Client: My nanobody covers a patch of helices and neighboring loops on a bacterial Rap1a immunity protein domain-containing protein.

The target is: MQVKRLMNTAIILSATLVPMSGVFAVTEDNFLVRNVRDLIDLCTTPRDDPLHAAAVHFCTGYLVGAYHYHESQHSGPNSHPFVCPPDPKPTRQQAIAEFVSWARAHPEYGNERPVDVMFRFMSERWPCKTTAPRGMTD

The starting binder is: EVQLVESGGRLVRTGGSLRLSCAASGSISSFVQMGWFRQAPGKEREVVALIFSSGGSTWHADFVKGRFTISRDNAKNTVYLQMNSLKPEDTAVYYCAADYFDGPSPYWGQGTQVTVSS

Predicted complex (target, then binder):
């Protein structure tokens, strides 16, 4: 710990009063993706953050991986998908931007598992309005 | 282990009203979405209404718009379908369904019979 007796109190107070975008930069802990706030921080990492490229590519990979899992789970003859993107599909950048905007309007989800919240957004934004009953036999 | 139990289906007259209930064994706040589906004899099951995890956002099929309303009560762990201005064409078995990301999806109830007489 640095000890600067004359300036430490003023420096500490100044550092806490005006956070720059770099002051709230992403840390390695955000990559654990423990909750929605971690993911949003990755997705919105400023360009001047040294982790910018890692964070935004991780965010994109998280979305792509989650969506591909959904496709895999719902590709069988008895499947019922619940996310139905339009044709043409949104770009990854568009989907991420809309998710971030939507999630910020739902701060009550901030501590939840990110993939669940991501799919709440996607199901509401792109619902499946036609569901064939292929797997519903008694 | 999630169980959905529908209730409230019965015989009603044309123009009548009915409220269906779907009680869940798990918390409904943990689902991605829930919905009501119906299957009339000789027809494929079709989506009637959806309710999303936000609780205020819903979707209704065009053939029930203005007549049916999906809602939920998190304290009672229950989803409802209020059905007004019923027609004989609404006669069907009505099923509650729930989806979440990483489980077998959708979960279905056993269904409740709604019959609308002329």

Consultant: That surface mixes aromatic and charged side chains. Every structure and binding change here is computed by a model, not measured. Numbering is sequential along each chain, without an antibody scheme. Each mutant is built on and compared with the best binder so far, the template.

Client: Suppose the binder takes S to D at position 29 in CDR1 and D to F at position 102 in CDR3. S29 grazes target R120, and D102 forms a salt bridge with target R113. What happens to binding?

Consultant: Predicted binding drops sharply, and no reliable pose emerges. Phenylalanine cannot replace the charge pairing with target R113, a plausible cost, though either swap could be responsible.

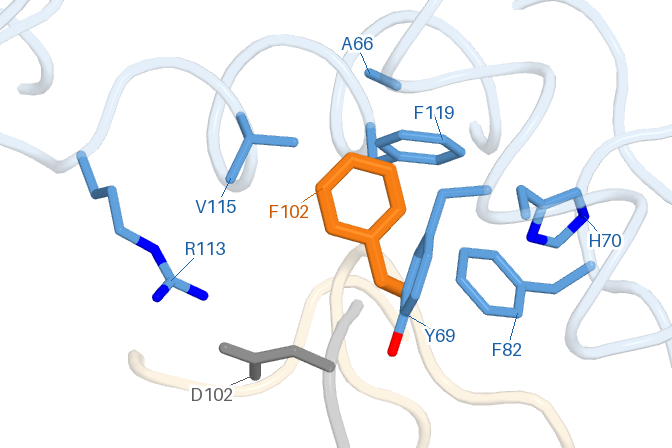
D to F at position 102 near target Y69 and R113, with the old side chain gray, the new one orange and target residues blue. Here and below, any dashes link polar atoms that lie close in one sampled model; the text goes by what most predictions agree on, which may be fewer bonds.

Client: Take Q to A at position 33 in CDR1 with Y to N at position 100 in CDR3. Q33 rests against target F82, which Y100 only brushes. Upgrade or downgrade?

Consultant: A large predicted downgrade, with the binder's placement uncertain. Both side chains shrink, perhaps leaving target F82 less covered, but their effects cannot be separated.

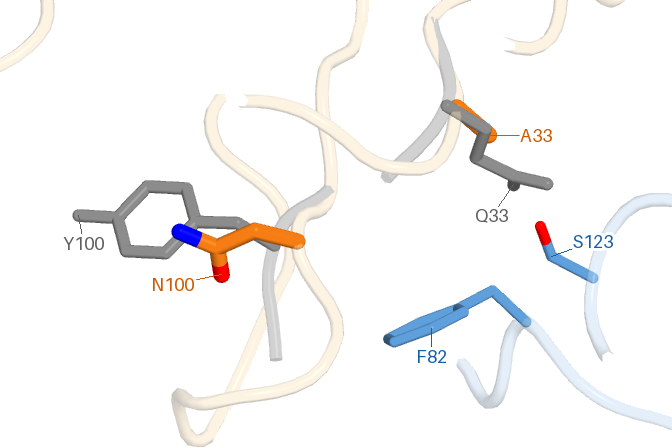
Q to A at position 33 and Y to N at position 100, with target F82 and S123.

Client: In CDR2, F52 lies against target S123, E124 and P127. Is F to R at position 52, with Y to F at position 100, an improvement?

Consultant: No, a major computed regression, without a dependable pose. Arginine might seem suited to target E124, but this patch may need a flat nonpolar ring. The second swap clouds that inference.

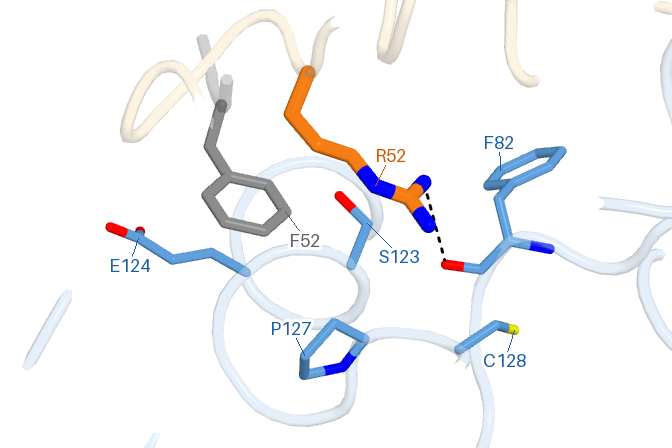
F to R at position 52, with target S123, E124 and P127.

Client: Claim: Y to D at position 100 alone, replacing that light touch on target F82, makes a better binder. Agree or disagree?

Consultant: Disagree; it is predicted to bind far worse, with no trustworthy pose. So faint a contact doesn't explain the loss. Tyrosine may support the loop's shape, or the added charge may be unwelcome.

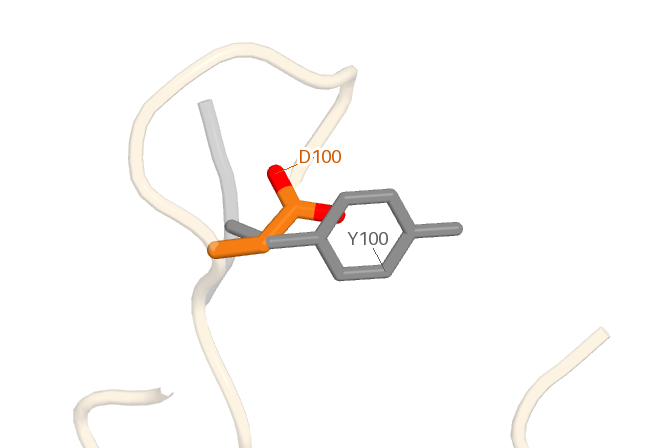
Y to D at position 100, with no target residue close enough to show.

Client: What happens with F to K at position 52 plus S to Y at position 53? F52 covers the patch around target P127, while S53 leans on target R120 and makes a backbone hydrogen bond to target Y109.

Consultant: Modelled binding falls steeply, and the new contacts are unresolved. Losing the ring could weaken packing, while tyrosine could crowd a space that fits serine.

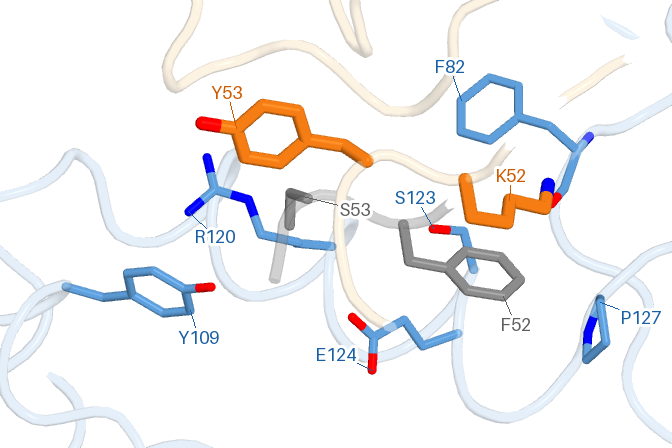
F to K at position 52 and S to Y at position 53, with target Y109, R120 and E124.

Client: W59 in CDR2 lies along target K129. Is W to G at position 59 an upgrade or a downgrade?

Consultant: A severe downgrade in the prediction, leaving no convincing pose. Tryptophan's broad face probably shelters the lysine's hydrocarbon stem, and glycine has no side chain to do that.

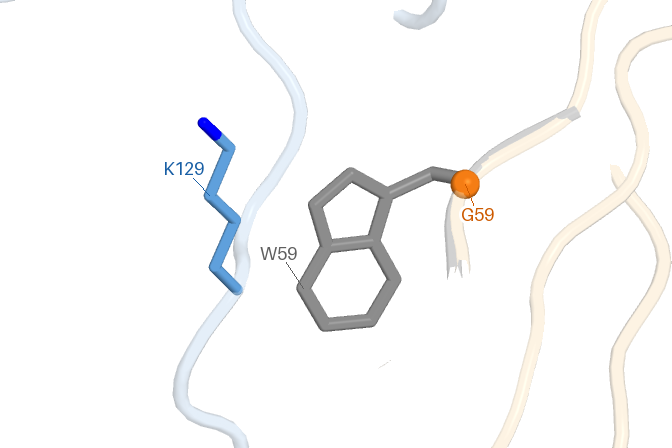
W to G at position 59, with target K129.

Client: S54 in CDR2 makes a backbone hydrogen bond to target Y109. Does S to Y at position 54 improve binding?

Consultant: No, expected binding is much poorer, and the pose is uncertain. Tyrosine has the same backbone groups, but its bulk may push this turn away from the target.

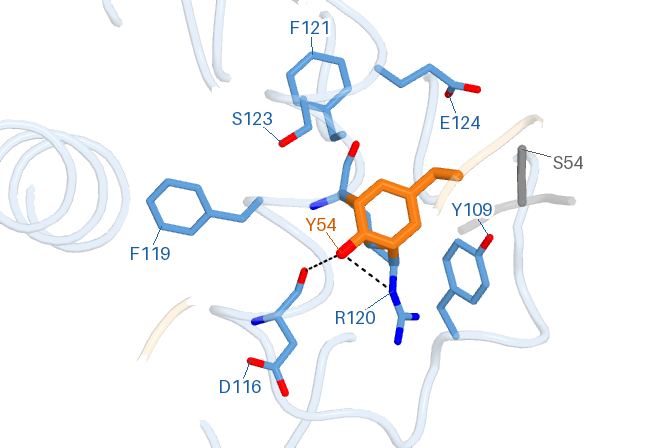
S to Y at position 54, with target Y109, R120 and E124.

Client: In CDR3, D99 touches target F82, and F101 meets target Y69, V115 and F119. Claim: D to F at position 99 with F to I at position 101 binds better. Agree?

Consultant: Agreed, it is predicted to bind better, and both swaps enter the template. F99 sits against target F82, and I101 against target V115, D116 and F119. Elsewhere, binder V32 and Q33 gain hydrogen bonds with target S123, and binder E46 meets target T131. A ring probably suits target F82 better than a charge does, and isoleucine may fit more compactly, but this mutant cannot divide the credit.

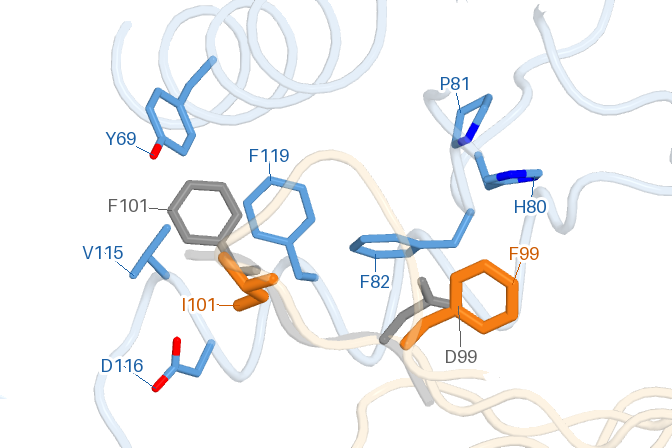
D to F at position 99 and F to I at position 101, with target F82, V115, D116 and F119.

Client: S54 now touches target H106 and hydrogen-bonds to target E124, while Y100 still skims target F82. What follows from S to G at position 54 with Y to L at position 100?

Consultant: Computed binding decreases greatly. G54 only grazes target R120, and L100 stays marginal at target F82. Binder S29 loses a hydrogen bond to target R120, as do binder V32 and Q33 to target S123, suggesting that one or both swaps unsettle CDR1.

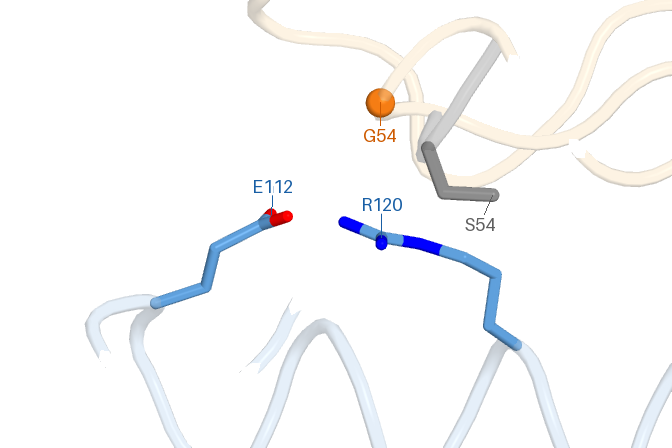
S to G at position 54, with target E112 and R120.

Client: S29 has that backbone bond to target R120, and F99 rests on target F82. Is S to G at position 29 with F to Y at position 99 an upgrade or a downgrade?

Consultant: Neither; a predicted sideways move, so the template stays. G29 keeps the bond and Y99 the packing, probably because the former needs no side chain and the latter accepts either ring.

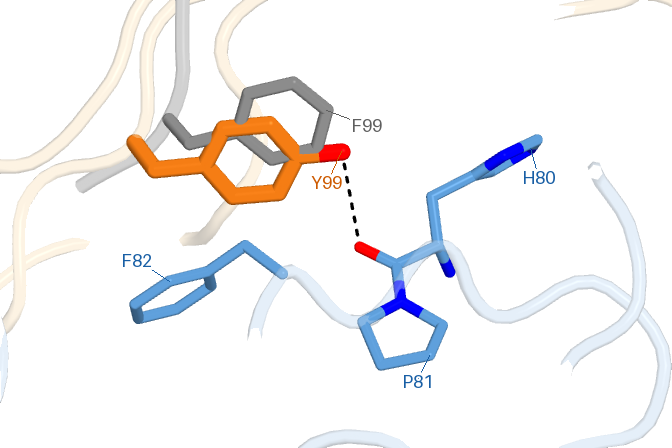
F to Y at position 99, with target H80, P81 and F82.

Client: I101 nestles against target V115, D116 and F119. Is going back, I to F at position 101, an improvement?

Consultant: No, a large modelled regression, with no reliable placement. This isolates isoleucine as important when F99 is present. Phenylalanine makes contacts here in the starting binder, alongside D99, so the trouble may be accommodating both rings.

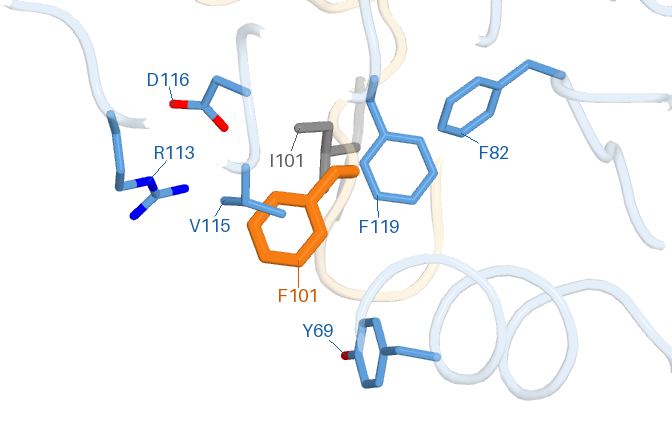
I to F at position 101, with target Y69, V115, D116 and F119.

Client: V32 in CDR1 touches target F82 and has a backbone bond to target S123, which F52 also covers. Claim: V to Y at position 32 with F to K at position 52 beats the template. Agree?

Consultant: Disagree; predicted binding is far weaker, and the contacts are unclear. Tyrosine may be too large, but the accompanying lysine prevents a verdict on it.

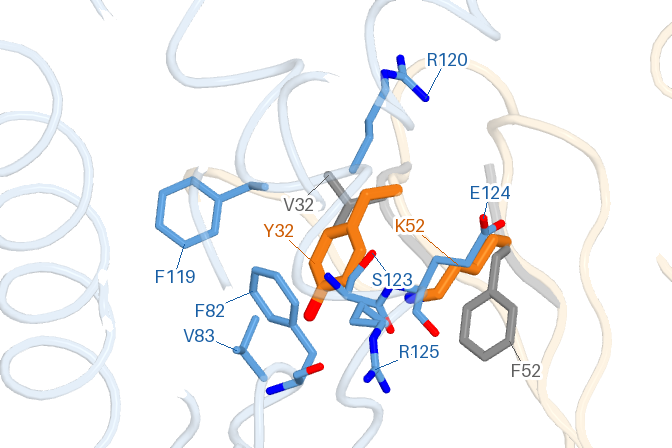
V to Y at position 32 and F to K at position 52, with target F82, F119, S123 and E124.

Client: And F to K at position 52 alone, replacing the ring against target S123, E124 and P127? What happens?

Consultant: Expected binding plunges, again without a credible pose. Lysine alone is enough, so it could account for the paired mutants containing it. Together with the arginine result, this suggests that packing matters more here than a positive charge near target E124.

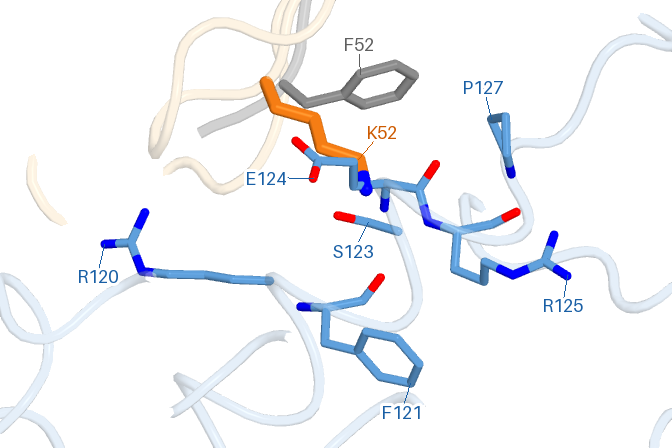
F to K at position 52, with target S123, E124 and P127.

Client: G103 and P104 in CDR3 make no lasting target contact. Is G to Y at position 103 with P to G at position 104 a step up or down?

Consultant: A long step down in predicted binding, with no settled pose. Contacts don't explain it. Glycine permits unusual backbone angles and proline restricts them, so the original pair may shape the loop.

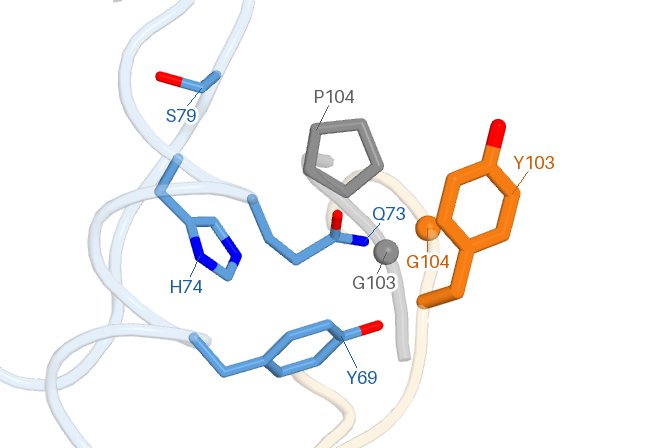
G to Y at position 103 and P to G at position 104, with target Y69, Q73 and H74.

Client: S57 in CDR2 sits against target E124, and S105 in CDR3 brushes target H80. Does S to D at position 57 with S to K at position 105 improve things?

Consultant: No, a steep computed regression, with the pose in doubt. Aspartate could repel target E124, although the lysine may also contribute.

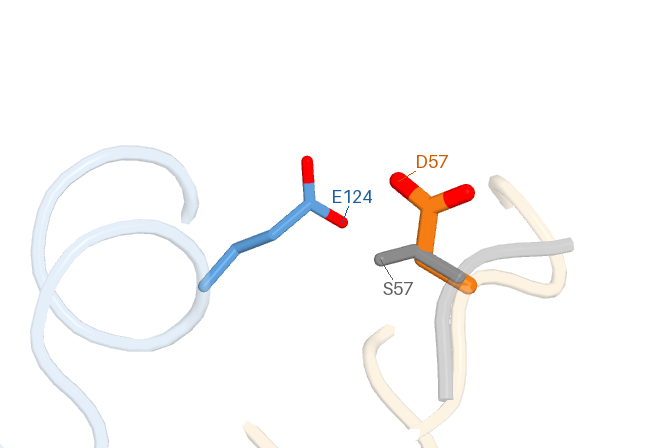
S to D at position 57, with target E124.

Client: Claim: V to I at position 32, where valine meets target F82 and bonds through its backbone to target S123, gives a better binder. Agree or disagree?

Consultant: Agree; predicted binding improves, and this becomes the template. I32 reaches target F82, D116, F119 and R120, and framework V47 meets target T130. The hydrogen bonds from binder positions 32 and 33 to target S123 disappear, as does binder E46's contact with target T131. The extra carbon probably fills enough space to outweigh those losses.

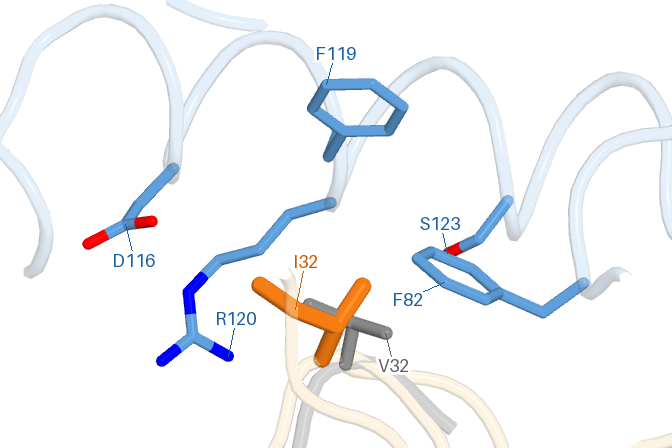
V to I at position 32, with target F82, D116, F119 and R120.

Client: Which design is best overall?

Consultant: The one carrying I32, F99 and I101, predicted to bind far better than the start, with a confidently modelled interface.

Its sequence is: EVQLVESGGRLVRTGGSLRLSCAASGSISSFIQMGWFRQAPGKEREVVALIFSSGGSTWHADFVKGRFTISRDNAKNTVYLQMNSLKPEDTAVYYCAAFYIDGPSPYWGQGTQVTVSS

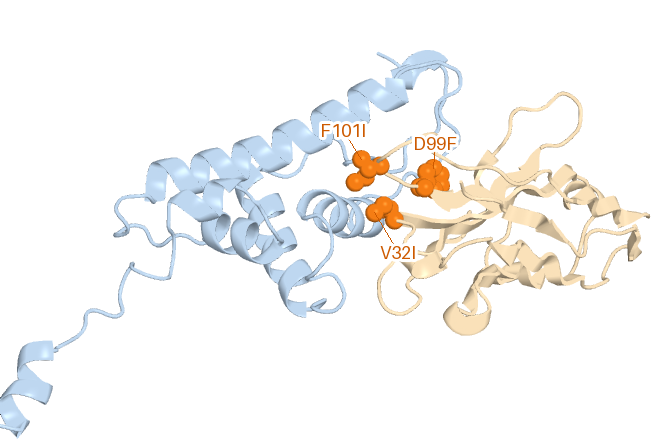
The final complex, with the target pale blue, the binder pale orange and side chains that differ from the start as orange spheres.

Client: So what does this target want from a binder?

Consultant: The predictions favor well-fitted nonpolar side chains around target F82, V115 and F119: isoleucine at binder positions 32 and 101, and a ring at 99, where tyrosine appears tolerable too. They also favor aromatic F52 against target S123, E124 and P127, and broad W59 along target K129.

Around that core, they favor small polar residues, with S53 bonding to target Y109 and R120, and S54 and S57 to target E124. Backbone bonds from binder S29 and F31 hold target R120, and acidic D102 pairs with target R113.

In the binder, they argue against lysine at 52, tyrosine at 54, glycine at 59, aspartate at 100, and phenylalanine at 101 alongside F99. Less certainly, because those swaps come in pairs, they discourage an acid at 57, losing the charge at 102, and disturbing G103 and P104.